# Fitting a minibinder to KIF-binding protein

The binder covers a mostly helical surface of KIF-binding protein from an unclassified Alteromonas: a largely nonpolar strip with a loop at one end and charged side chains at the other.

Target sequence: MHLANLIRRDHRQWIESNPYEAFEKVKTMLAYGKQLLKYQHYHQALPYLSSAYETTQVIFNLVPRSPQLITTMTSNAIMLADAYKETSHYQASMWVLECTQDRLQADILKQHELCTKVVFFKHCADIVKQAIEELKAITLNSSFYGNVNKSDYHLH

Starting binder, 66 residues: SLIEFLREARERYSDDEELADEIEDAIEKFEEALDDDDDDDDDIAEEYAEQALELILIRHELRKLR

Predicted complex (target, then binder):
Amino acid sequence: MHLANLIRRDHRQWIESNPYEAFEKVKTMLAYGKQLLKYQHYHQALPYLSSAYETTQVIFNLVPRSPQLITTMTSNAIMLADAYKETSHYQASMWVLECTQDRLQADILKQHELCTKVVFFKHCADIVKQAIEELKAITLNSSFYGNVNKSDYHLH
Amino acid sequence: SLIEFLREARERYSDDEELADEIEDAIEKFEEALDDDDDDDDDIAEEYAEQALELILIRHELRKLR
């Protein structure tokens, strides 16, 4: 077993045991990542935004879907996707946005009643959808990326 | 209320027409969906409105960086 797998497993276990403390760390990492984006330090922001995003994805399954949690996940996703886009990591950018949209849509489908919470989730999903559409427009304008597959996406 | 909060925010940001339009679009979506706008938890509705606005603002700031 790789040491990286052991470290990641221990980190996940800590998040699962301490989801509210982990959420406070997410907010701190996200604030720093946002600051870096404001100065257009996109590459430097990636480790903070991606770590926060991974942690938020674990927390999302463990705590109530508060509006603050959903906003934090959604804003993290659009900031991280923007940093990936500006550093030419278009596949990673799309993956973050689509993963986030899938989680929001799954929660919408779980609601049996139309209510403020459902409308809020749809608002978040619409913001993610707009980001996806903007990213697709960029990749379509670059024919080089329009049909290019990554090596791990090779035809098999 | 959630709608009144967002209407006040739209006026606050009226100098930025694109942002004000985004807030108005959110108002319209919430108005159409909230046939239960009599849902009696005004504090909860305000929290959702604050968070909806925060997302609009973050997205707007990111678009301005480009």

The binder lays helix 3 along this strip, while helix 2 meets target V119 and F120. Every structure and outcome here is computed, not measured.

## Trial 1

What's the verdict on L34->F/E47->L/L55->F? Very unfavourable, with far weaker predicted binding.

In the starting design, L55 on helix 3 nestles among target T71, T74, S75, C124 and I127. Phenylalanine may crowd that site, but the variant cannot be placed reliably and the other substitutions may contribute.

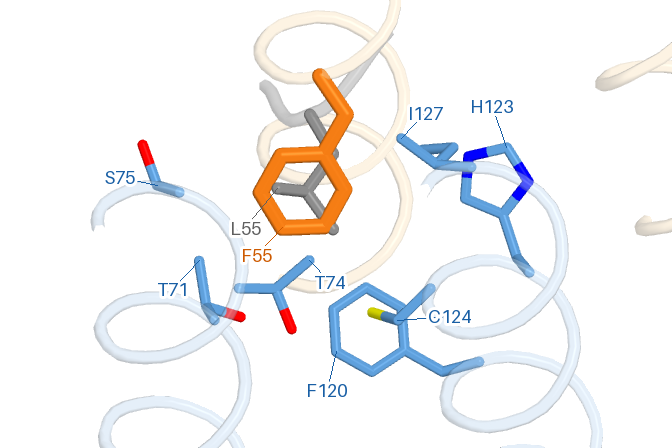
L55->F near target T74, S75 and I127, with the old side chain gray, the new one orange and target residues blue. Here and below, any dashes link polar atoms that lie close in one sampled model; a bond that most other predictions lack is treated as absent in the text.

## Trial 2

Does D40->E/E47->T/L62->I weaken or strengthen the association? It is predicted to strengthen it.

The longer E40 just reaches from the binder's loop to target C115 and T116. T47 still rests on target P67, and I62 adds target D82 to its neighbours I78 and M79. No substitution stands out, and binder R59 even loses its salt bridge to target E134. This becomes the working design, the basis for comparison until something beats it.

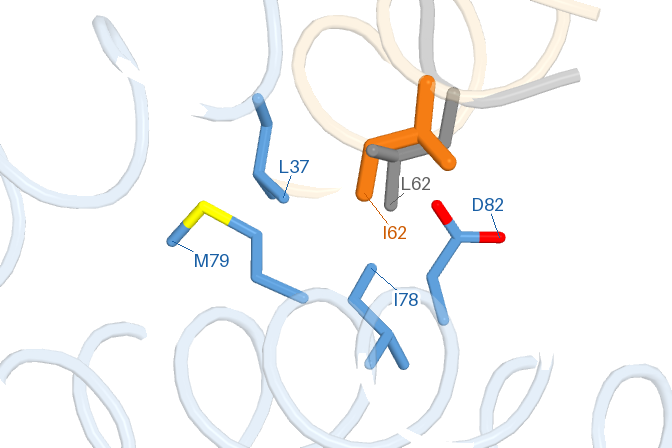
L62->I beside target I78, M79 and D82.

## Trial 3

Gain, loss or no change from E40->K/L55->N/R59->E? A large predicted loss.

No reliable complex emerges, so only the old contacts offer clues. N55 brings a polar amide to a leucine's site. R59 lay against target I127 and hydrogen-bonded to Q130; glutamate there may be repelled by target E134.

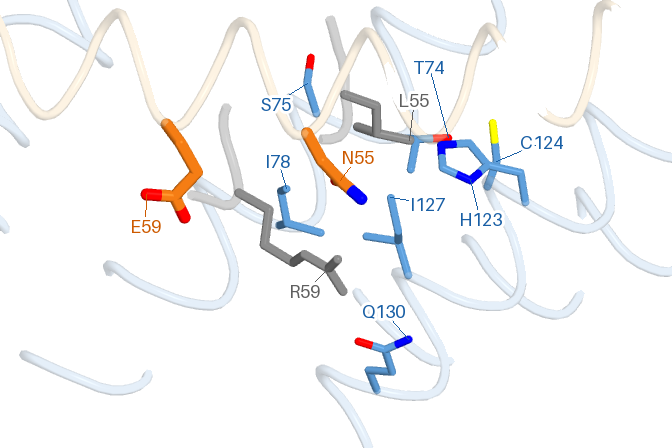
L55->N/R59->E overlaid on the earlier pose, near target S75, I127 and Q130.

## Trial 4

How does Q51->M/E54->D/L55->D fare? Very unfavourably: modelled binding is far weaker.

The binder's position is again uncertain. Methionine cannot reproduce Q51's hydrogen bond to target T71, D54 has less reach toward that threonine, and burying a charge at binder position 55 is probably costly.

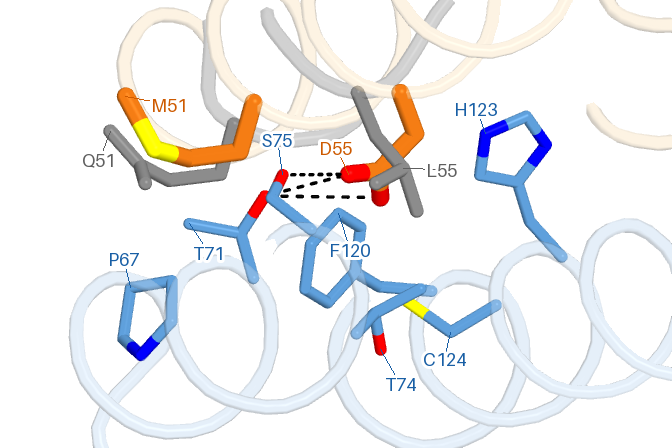
L55->D/Q51->M among target T71, T74 and F120.

## Trial 5

Is the association weaker or stronger with D38->P/I58->V/R59->W? Stronger, by prediction.

W59 keeps arginine's contact with target I127 and hydrogen bond to Q130, while spreading over I78, A131 and E134. A broad ring bearing an NH plausibly suits this partly polar patch. Binder V58 also gains target I78, whereas P38 makes no lasting contact. The credit cannot be divided, and all three enter the working design.

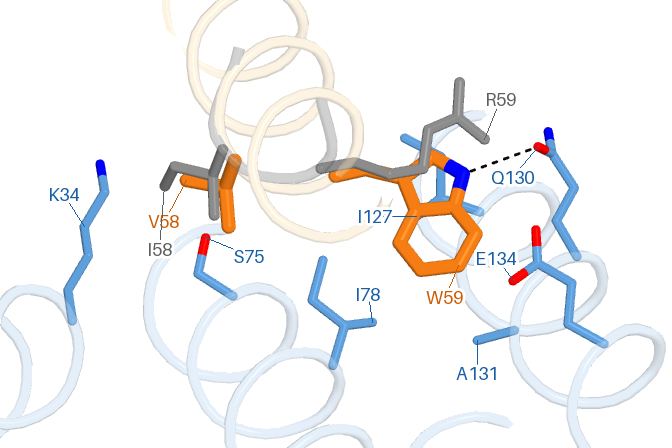
R59->W/I58->V against target I78, I127 and Q130.

## Trial 6

Does E40->M/Y48->G/I56->H bring a gain, a loss or no change? A large computed loss.

Y48 covers target P67, T116, K117 and F120. Glycine gives up nearly all of this and may loosen helix 3. M40 also drops a hydrogen bond to target T116. H56 gains one to target H123, but the backbone of binder A52 loses its own.

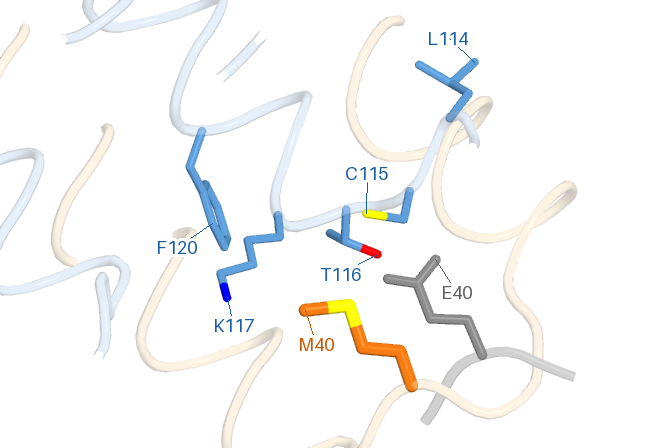
E40->M near target C115, T116 and K117.

## Trial 7

What's the verdict on L2->A/D37->N/I62->L? Favourable: predicted binding improves.

The contacts do not readily explain why. A2 lies off the interface, N37 only grazes target L114 and C115, and the restored L62 gives up target D82. Elsewhere, binder E32 settles against target L114. All three substitutions are carried forward.

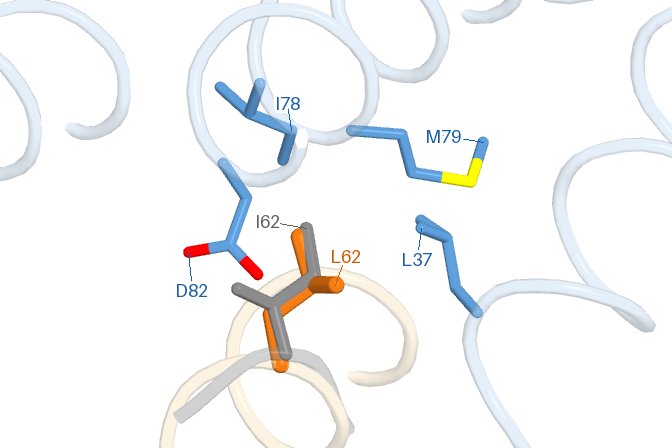
I62->L beside target I78, M79 and D82.

## Trial 8

Does E22->R/L62->I/L65->S weaken or strengthen the association? Neither appreciably, in the model.

R22 merely brushes target Q130, I62 retains target I78 and M79, and S65 surrenders only faint contacts. Binder position 62 seems to accept either leucine or isoleucine. The working design stands.

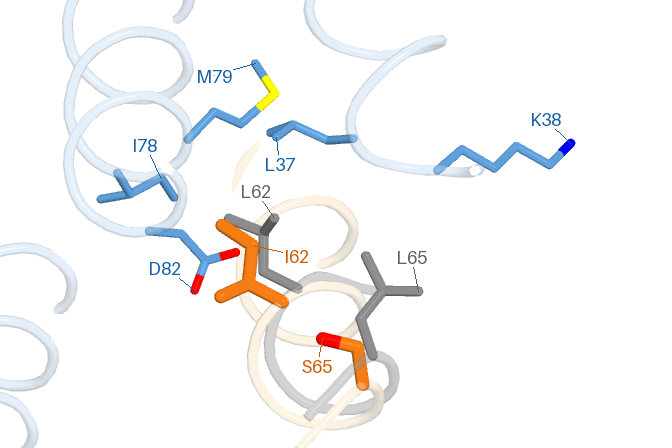
L62->I/L65->S near target L37, K38, I78 and M79.

## Trial 9

Gain, loss or no change from E40->T/T47->W/Y48->L? A predicted loss.

T40 still hydrogen-bonds to target T116, though no longer to its backbone. W47, for all its bulk, finds nothing beyond target P67. L48 keeps tyrosine's neighbours but may fit them less well than a flat ring.

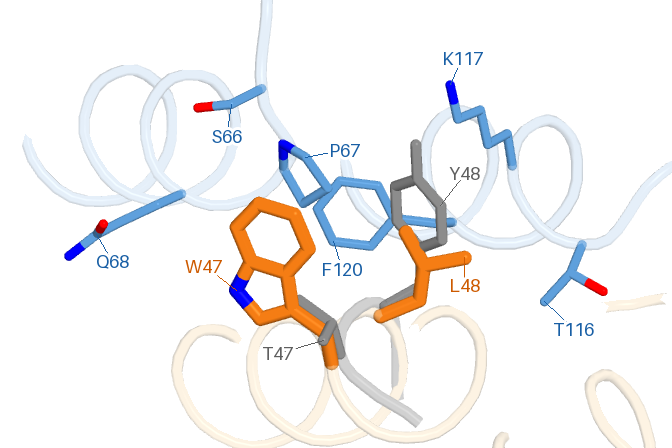
Y48->L/T47->W around target P67, K117 and F120.

## Trial 10

How does A52->Y/L55->A/L65->W fare? Neutrally, with computed binding about the same.

A55 abandons most of leucine's packing. Meanwhile, Y52 extends beyond target H123 to V119 and F120, and W65 lies against target K34, L37 and K38. These additions may offset the smaller side chain, so L55 is dispensable in at least this setting. The substitutions are not kept.

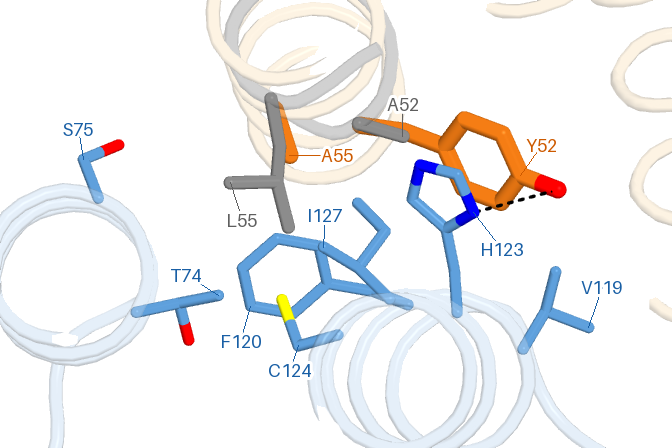
L55->A/A52->Y among target F120, H123 and I127.

## Trial 11

Is the association weaker or stronger with D36->F/E40->K/I56->L? Neither: the prediction hardly moves.

K40 lets go of target T116, F36 rests on target L114, and L56 keeps target H123. Either E40's hydrogen bonds matter little or the new nonpolar contact compensates. The working design is unchanged.

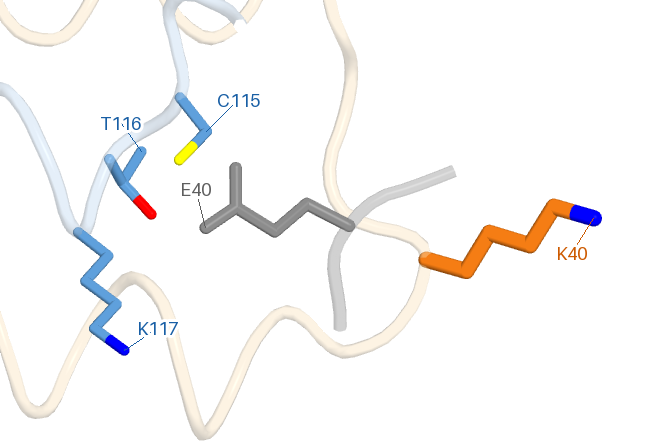
E40->K near target C115, T116 and K117.

## Trial 12

Does A45->T/L55->F/W59->N bring a gain, a loss or no change? A large loss in modelled binding.

Of tryptophan's broad patch, N59 retains only target I127. F55 trades target S75 for H123, from which binder A52 detaches, while T45 stays on target T116. Lost coverage at position 59 and crowding at 55 are both plausible causes.

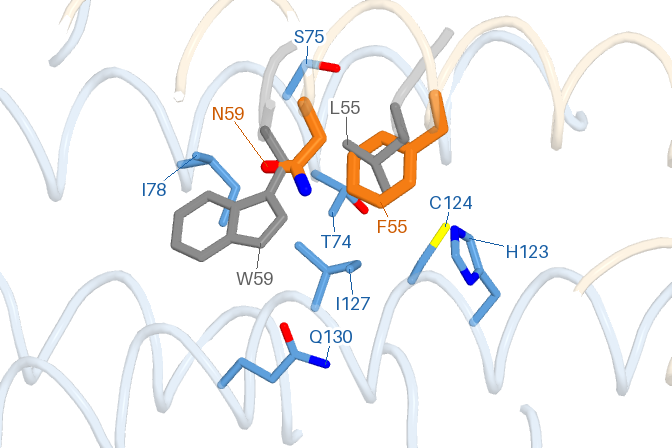
L55->F/W59->N beside target H123, I127 and Q130.

## Trial 13

What's the verdict on E40->D/Y48->F/R66->L? Unfavourable, with weaker binding expected.

L66 cannot form arginine's salt bridges to target D82 and E134, the clearest change. D40 keeps its hydrogen bonds to target T116 but packs less, and F48 keeps its neighbours without the hydroxyl; either could also contribute.

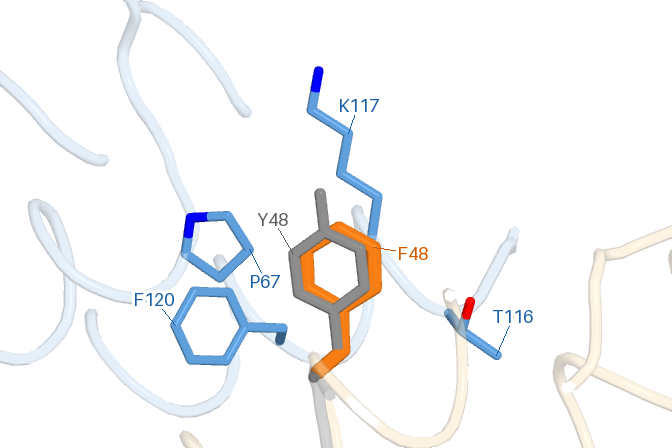
Y48->F against target P67, T116, K117 and F120.

## Trial 14

Does A33->S/V58->I/W59->M weaken or strengthen the association? It is predicted to weaken it.

M59 holds target I78 and I127 but loses Q130, A131 and E134, suggesting that nonpolar character alone cannot replace the ring. I58 shifts from target I78 and M79 to S75. New hydrogen bonds from binder S33 to the backbone of target C115 and T116 do not rescue the combination.

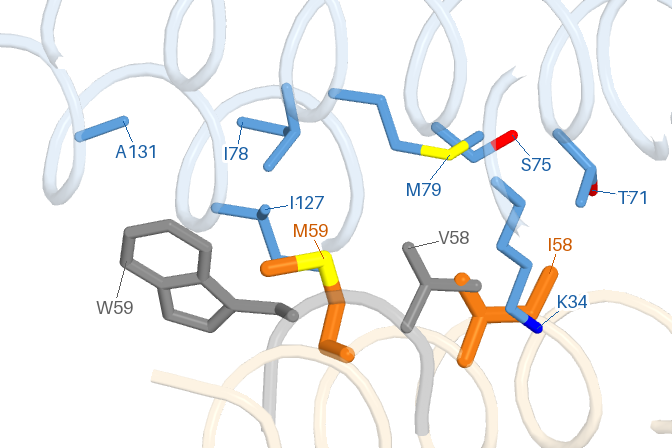
W59->M/V58->I near target S75, I78 and I127.

## Trial 15

Gain, loss or no change from K29->Q/E32->I/L55->N? A computed loss.

N55 hydrogen-bonds to target S75 but leaves C124 and I127, probably a poor exchange for leucine's packing. On binder helix 2, I32 has less contact with target L114, and position 29 remains marginal.

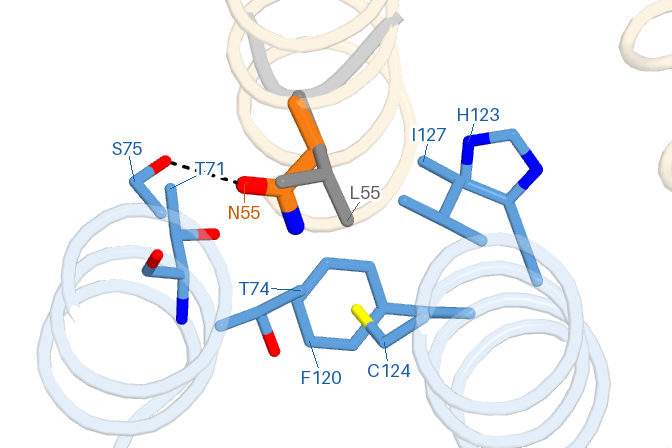
L55->N among target S75, C124 and I127.

## Trial 16

How does N37->M/E40->A/L65->Q fare? Unfavourably: predicted binding weakens.

M37 settles on target C115 and Q65 stays peripheral, but A40 loses the hydrogen bonds to target T116. Binder E32 and A33 also shed contacts along target L114 to T116, so wider loosening may explain the contrast with trial 11.

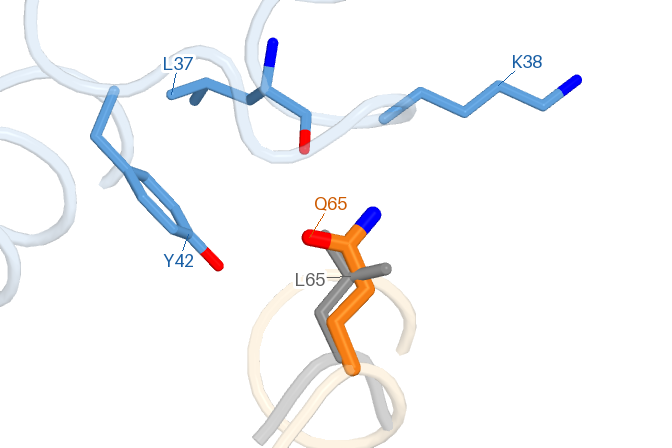
L65->Q near target L37, K38 and Y42.

## What the target asks of a binder

The best design comes from trial 7. It carries L2->A/D37->N/D38->P/D40->E/E47->T/I58->V/R59->W and is predicted to bind far better than the start.

Final sequence: SAIEFLREARERYSDDEELADEIEDAIEKFEEALDDNPDEDDDIAETYAEQALELILVWHELRKLR

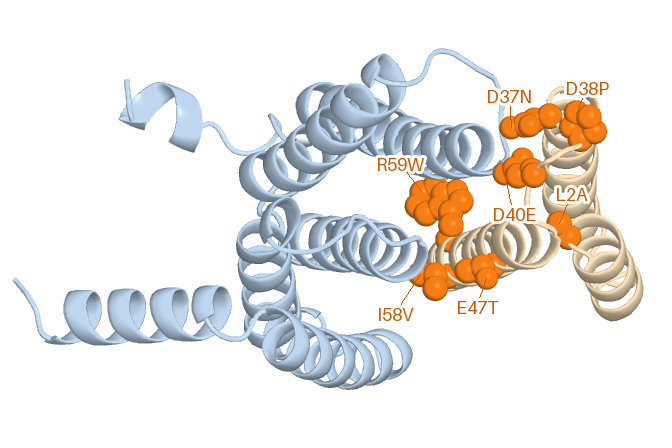
The final complex, with the target pale blue, the binder pale orange and changed side chains as orange spheres.

The predictions favour an interface carried by binder helix 3, though substitutions always come in groups, so each preference is an inference. They point to tryptophan at 59, spanning target I78, I127 and Q130; leucine at 55, against target C124 and I127; and tyrosine at 48, over target P67 and F120.

Support comes from Q51 hydrogen-bonding to target T71, leucine or isoleucine at 62 on target I78 and M79, and R66 pairing with target D82 and E134. At the other end, the predictions favour keeping hold of target L114 to T116, through E40 or perhaps nonpolar packing instead.

They discourage glycine at binder position 48, smaller or acidic replacements for W59, and asparagine, aspartate or phenylalanine at 55. Alanine at 55 is tolerated alongside larger residues at 52 and 65, but is untested alone.